Mutations in a minibinder against a glucuronosyltransferase

A helical leucine stood out in the binding site of galactosylgalactosylxylosylprotein 3-beta-glucuronosyltransferase, offering both its side chain and its backbone to a 71-residue minibinder. All complexes described here were computer models, and the binding outcomes were predictions drawn from them rather than measurements.

Target sequence: SLQMRTTHKVSVWPVGLVGGRRYERPLVENGKVVGWYTGWRADRPFAIDMAGFAVSLQVILSNPKAVFKRRGSQPGMQESDFLKQITTVEELEPKANNCTKVLVWHTRTEKVDLGNEPKYQLDTVKIEV

Starting binder: QRLRRVKRVRFRLDGRGAEAFALIDGRRLTLILVDGTLRIQSTRPFSKRVKMTFYVDPDRRLVIDVYEEEN

Computed backbone of the complex, before any changes:
């Protein structure tokens, strides 16, 4: 069924035109996030773009010391450094049909850069773009 | 690093939906609160120049302060 209900804690979904690929997405098995499909630093705790998650008010109010971009955050780690303050990967709520539909894109004013598309390893599931 | 507040957003906690913008390094950061859920969108990935803090003020609004780092 169409899942348009509120986010209980933190929801995640695919984002198009980011990380040098046509999209990035959480990898989902049995309704749970198990990893990341990304062209950049897949070893990040949350290898996800800012446009690829939403946070409930409950979680924001429950974590009053959480900040986006903590002192000392490294480039590209702002999302991970924020999300680790408020949730865990096991608690993430996959959206967009278990993260198989791309409904959000980053639009560039520059040319599209697909330089990180894998030459030998393609995504293992059908993605609706 | 000096931080300059570029926007303060105050969203009603009981509203049906609200949207606000900040300009950071010539790029628009959009903050959207709908059905008790906050989304943050940008037309471009930001580099290192954005910080945001979140709190509820005495008027029961979600306050988001958006800062830009100066080099």
């Amino acid at each position: 069924s169409l899942q348009m209900r509120t986010t209980h804690k933190v929801s995640v979904w695919p984002v198009g035109l980011v990380g040098g690929r046509r999209y990035e997405r959480p990898l989902v098995e049995n309704g749970k996030v198990v990893g990341w499909y990304t062209g950049w630093r897949a070893d990040r705790p949350f290898a996800i773009d800012m446009a690829g998650f939403a946070v409930s008010l409950q979680v924001i109010l429950s974590n009053p010391k959480a900040v986006f971009k903590r002192r000392g955050s490294q480039p590209g780690m702002q999302e991970s450094d924020f999300l680790k303050q408020i949730t865990t990967v096991e608690e993430l709520e996959p959206k967009a049909n278990n993260c198989t539909k791309v409904l959000v894109w980053h639009t560039r004013t520059e040319k599209v850069d697909l330089g990180n598309e894998p030459k030998y390893q393609l995504d293992t599931v059908k993605i609706e773009v | 690093q000096r931080l300059r507040r570029v926007k303060r957003v105050r969203f009603r906690l009981d509203g049906r939906g609200a949207e606000a913008f900040a300009l950071i390094d010539g790029r628009r950061l959009t903050l959207i609160l709908v059905d008790g859920t906050l989304r943050i969108q940008s037309t471009r990935p930001f580099s290192k120049r954005v910080k945001m803090t979140f709190y509820v003020d005495p008027d029961r609004r979600l306050v988001i302060d958006v800062y830009e780092e100066e080099n």

At the start, that leucine, target L57, lay against binder L13, L33 and L62. The binder's fourth strand paired with the target backbone at V55, and its fifth strand did so at F68. The loop between these strands met target M50, Q78 and the stretch from H106 to R108. Each round mutated the baseline, meaning the best binder so far, and only mutations that improved on it were carried forward.

Round 1. The mutation was K to E at position 51, in the fifth strand, where lysine had rested against target K69. Placed in the baseline, it shifted predicted binding unfavorably. The variant could not be positioned reliably on the target, so it remained unclear why an acid beside a target lysine did not help.

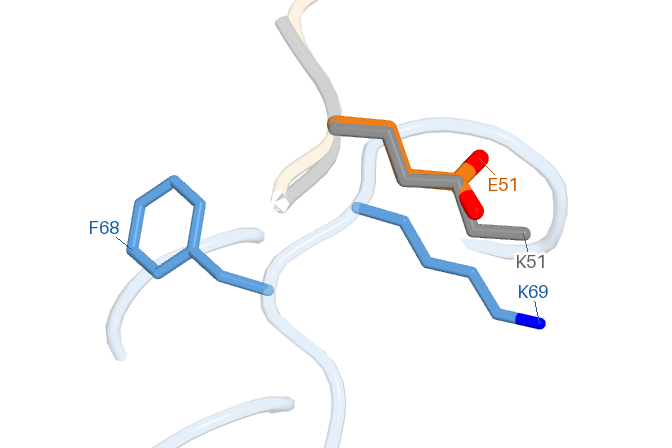
K to E at position 51, with the old side chain in gray, the new one in orange, and target F68 and K69 in blue. Only one of the repeated predictions is pictured each time, with dashes for its possible hydrogen bonds; only those that persist from model to model count as bonds in the text.

Round 2. R to K at position 39 was combined with F to Y at position 46. The fourth-strand arginine had lain against target W13 and A54, and the loop phenylalanine against target M50. With the binder so modified, predicted affinity fell sharply, and no dependable complex emerged. Losing a flat guanidinium beside tryptophan or adding a hydroxyl near methionine could have been responsible.

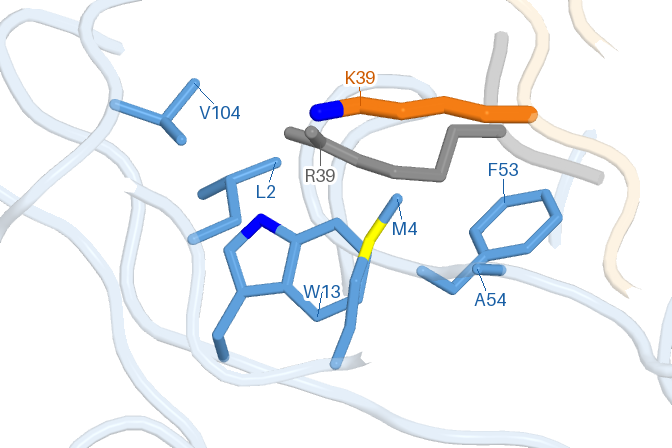
R to K at position 39, shown with target W13, F53 and A54.

Round 3. I to Y at position 40 replaced a fourth-strand side chain that had touched target M50. Relative to the baseline, the variant was predicted to bind far worse. Its placement was uncertain, but a large ring with a polar tip probably fitted poorly in the nonpolar space that isoleucine had occupied.

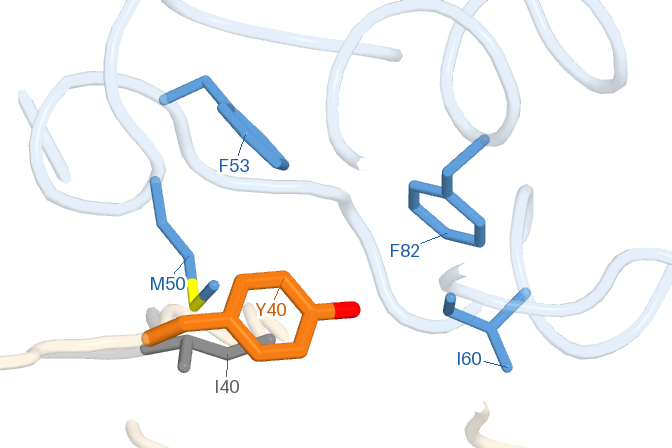
I to Y at position 40, among target M50, F53, I60 and F82.

Round 4. F to V at position 54 altered the fifth strand where its ring had nestled against target I60 and F82. Once valine was in the sequence, computed affinity was much lower. The model settled on no clear arrangement. Valine was presumably too short to span this hydrophobic patch.

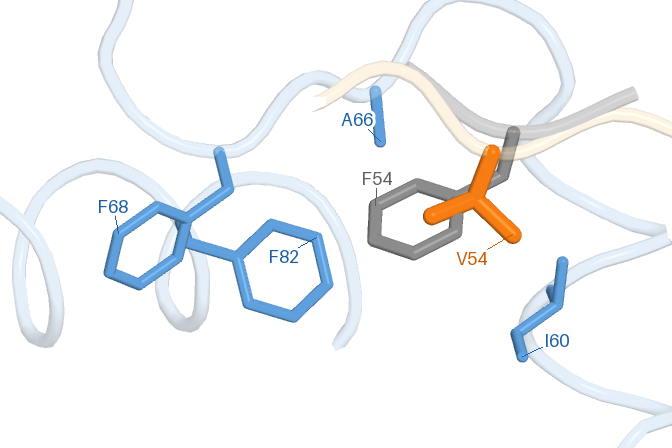
F to V at position 54, overlaid on the baseline pose beside target I60, A66, F68 and F82.

Round 5. G to T at position 36 added a side chain to a loop residue whose backbone had hydrogen-bonded to that of target L57. In the prediction, this seemed to disfavor complex formation strongly, and the new contacts could not be assigned. Glycine permits turns and close approaches that a branched residue resists, and the bond may have depended on that freedom.

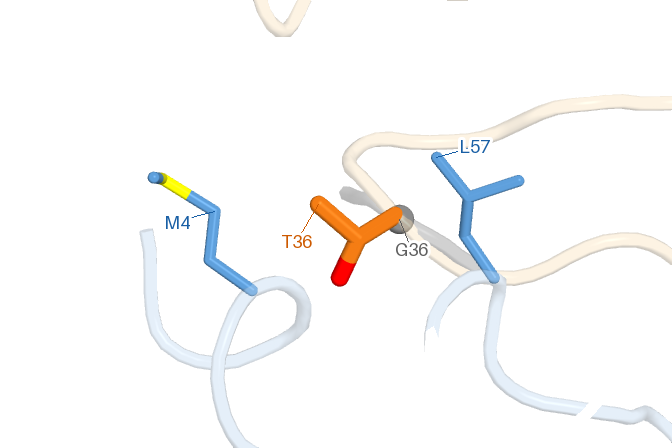
G to T at position 36, near target M4 and L57.

Round 6. G to Y at position 36 came with I to T at position 40, changing the backbone partner of target L57 and a neighbor of target M50. The variant was expected to bind much less strongly and had no trustworthy bound geometry. Crowding at the turn and lost nonpolar contact were both plausible, though their effects could not be separated.

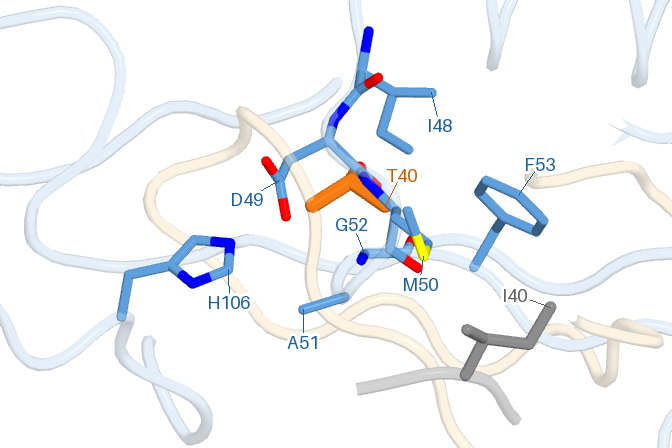
I to T at position 40, overlaid on the baseline pose near target D49, M50, F53 and H106.

Round 7. V to L at position 56 lengthened a fifth-strand side chain that had leaned on target L61. The mutation shifted predicted binding favorably and became part of the baseline. Leucine only grazed target L61, however, so the contacts did not explain the gain.

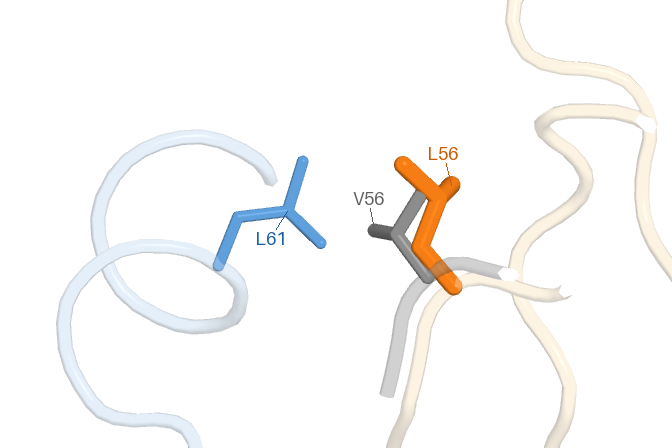
V to L at position 56, beside target L61.

Round 8. The binder was modified by F to L at position 46, the loop residue lying against target M50, and its computed affinity fell. Leucine kept that contact, but binder S42 lost its backbone hydrogen bond to target H106. In this version of the loop, the ring may have helped hold the nearby backbone in place.

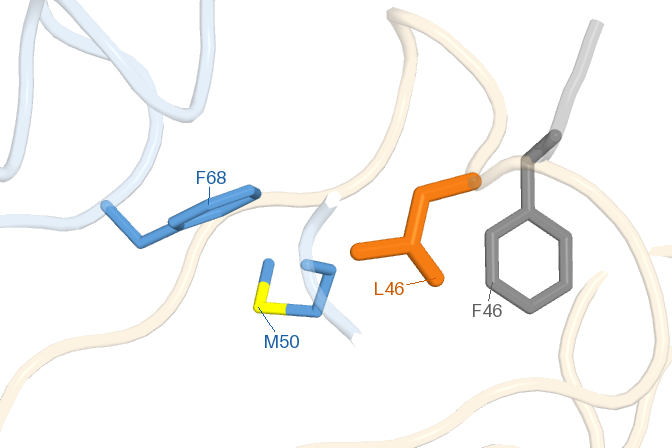
F to L at position 46, with target M50 and F68.

Round 9. K to E at position 51 was made again, now in the baseline carrying L56, where the lysine only brushed target F68 and K69. The variant was predicted to bind far worse. Glutamate lay along target V67 and K69 but formed no salt bridge, suggesting that it gave up some contact with water without gaining a polar partner.

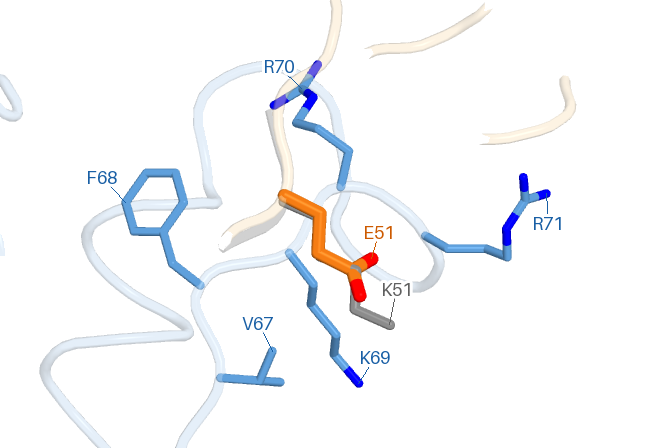
K to E at position 51, alongside target V67 through R71.

Round 10. R to H at position 27 changed a third-strand residue that had formed a salt bridge with target E110. With histidine in place, modeled affinity was lower. The new side chain made no lasting contact with the target, probably because histidine, shorter and mostly uncharged, could neither reach nor attract the carboxylate.

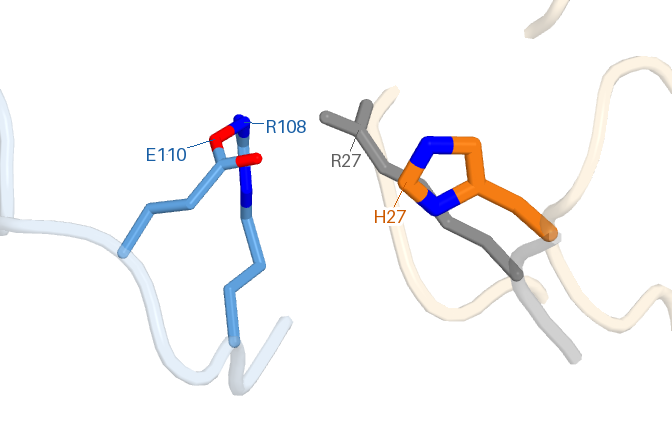
R to H at position 27, with target R108 and E110.

Round 11. R to Y at position 44 was paired with L to F at position 56. The loop arginine had made a backbone hydrogen bond to target H106, and the leucine had skimmed target L61. Together the mutations were predicted to disfavor complex formation greatly. No reliable structure resulted, and either new ring might have been hard to accommodate.

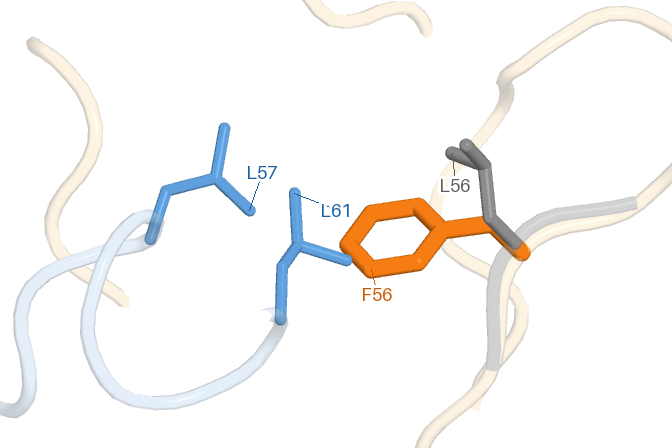
L to F at position 56, overlaid on the baseline pose near target L57 and L61.

Round 12. R to K at position 44 again changed the partner of target H106, while T to E at position 53 replaced a fifth-strand contact with target V67. The variant was expected to bind much less strongly, and its position on the target was unresolved. A charge against valine could have been costly, as could the loss of arginine's guanidinium, but neither mutation was tested alone.

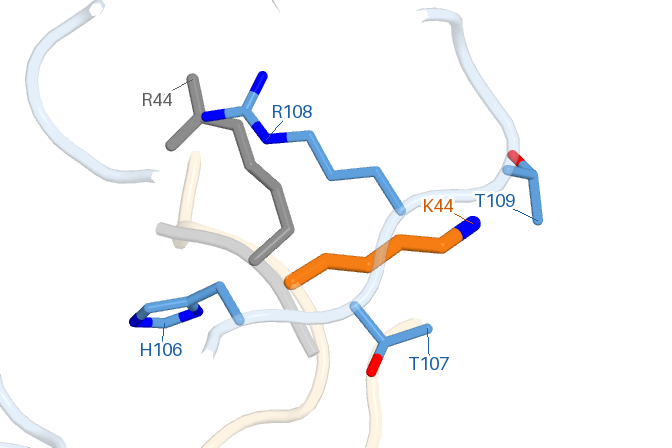
R to K at position 44, beside target H106 through T109.

Round 13. K to D at position 48, in the loop, accompanied K to E at position 51. The first lysine had made glancing contact with target Q78, and the second with target F68 and K69. Placed in the baseline, the pair shifted predicted binding very favorably, and both were kept. Binder D48 made a backbone hydrogen bond to target R70, while binder E51 lay against target V67 and K69 and hydrogen-bonded to the backbone of R70 and R71. Binder S47 gained contact with target F68 and a hydrogen bond to target E79, binder Q1 reached target R70, and binder F46 eased away from target M50. Exchanging lysines for acids probably let this region settle against the basic target loop. Since E51 alone had been unfavorable, its value apparently depended on D48, which was never tried separately.

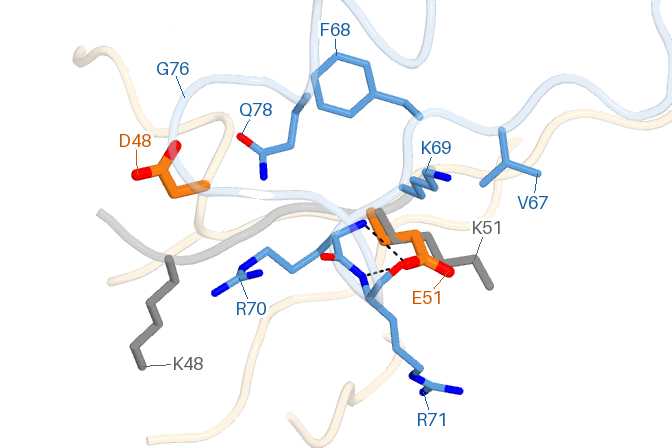
K to D at position 48 and K to E at position 51, with target V67 through R71, G76 and Q78.

Round 14. F to L at position 46 was repeated in the new baseline, where the ring made only faint contact with target M50. Predicted affinity rose, and the mutation was carried forward. Leucine touched M50 just as lightly, but binder R44 gained a salt bridge with target E110. Unlike in round 8, the ring had little packing left to contribute, and a smaller residue may have let the loop adjust.

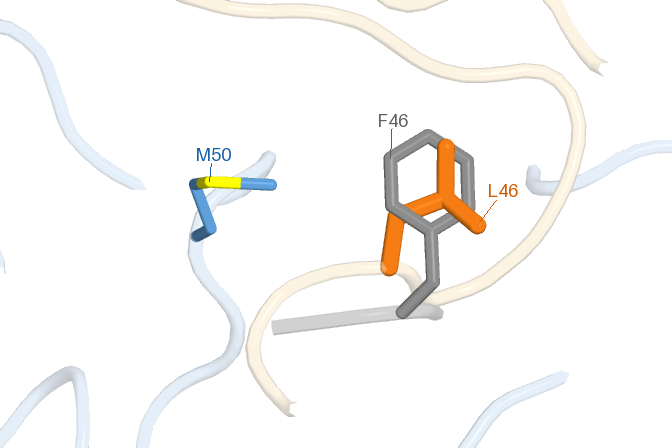
F to L at position 46, next to target M50.

Round 15. L to E at position 62 replaced a sixth-strand residue seated against target L57 and I60. Relative to the baseline, the variant was computed to bind far worse, with no well-defined complex. The likely cause was the cost of burying a carboxylate against the nonpolar face of a helix.

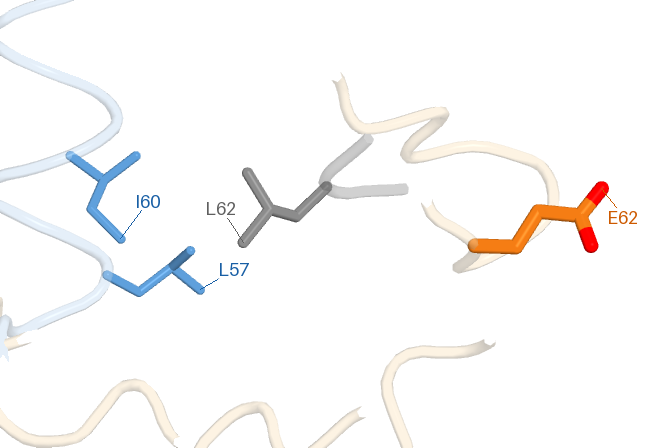
L to E at position 62, overlaid on the baseline pose with target L57 and I60.

Round 16. E to M at position 51 removed an acid that had touched target V67 and K69, bonded to the backbone of R70 and R71, and by now formed a salt bridge with R71. Once methionine was present, predicted affinity was much lower. The V67 and K69 contacts survived and binder L46 closed on target M50, but the acid's polar bonds vanished. So did the links from binder L3, R27 and T43 to target R71, E110 and T107, respectively. The carboxylate had apparently helped seat the wider interface.

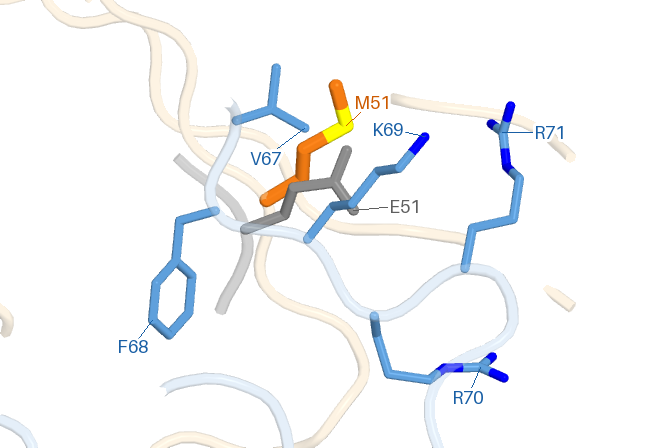
E to M at position 51, alongside target V67 through R71.

Round 17. E to Y at position 51 put a ring in place of the same acid, the polar partner of target R70 and R71. In the model, this seemed to disfavor complex formation. Tyrosine lay against target K69 and R70, and binder L46 gained contacts with target M50, F68 and Q78. The acid's bonds were gone, along with the links from binder L3, R27 and S47 to target R71, E110 and F68, respectively. The added packing may have offset only part of that loss.

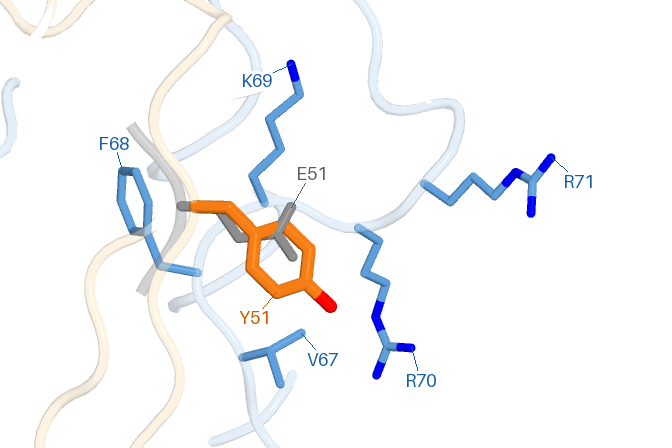
E to Y at position 51, with target V67 through R71.

Round 18. L to V at position 56 restored the starting residue where leucine had lightly touched target L61. The variant was predicted to bind about as strongly, and the baseline kept its leucine. Valine sat more fully against L61, but the contacts did not explain why the difference seen in round 7 had faded.

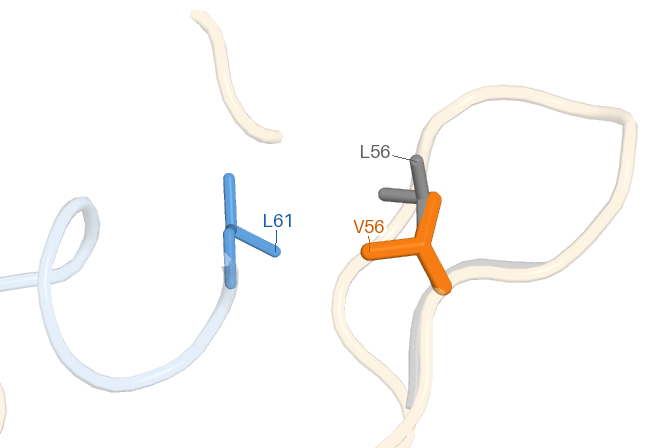
L to V at position 56, beside target L61.

The best design overall carried F to L at position 46, K to D at position 48, K to E at position 51 and V to L at position 56. It was predicted to bind far better than the start, and its interface was modeled with confidence.

Final binder: QRLRRVKRVRFRLDGRGAEAFALIDGRRLTLILVDGTLRIQSTRPLSDRVEMTFYLDPDRRLVIDVYEEEN

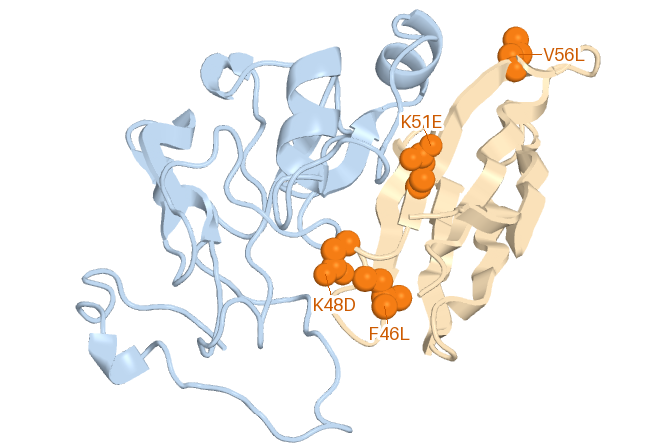
The whole final complex, with the target in pale blue, the binder in pale orange, and side chains that differ from the start as orange spheres.

The predictions favored a binder that paired its backbone with the target's through G36, L38, T43 and M52, supported by nonpolar side chains of suitable size. These were binder I40 against target M50, binder F54 against target I60 and F82, and binder L62 against target L57 and I60. Tyrosine at binder position 40, valine at 54, glutamate at 62 and threonine at 36 were each strongly disfavored. Binder R39, R44 and T53 were changed only in unfavorable double mutants, so the case for keeping them was less direct.

Around this core, the predictions favored complementary charge: arginine at binder position 27 for target E110, and acids at both 48 and 51 for the target loop from K69 to R71. Glutamate at 51 was disfavored while position 48 remained lysine, yet alongside D48 it outperformed methionine and tyrosine. Leucine at binder position 46 was likewise preferred only after both acids were present, and in that setting position 56 accepted either leucine or valine.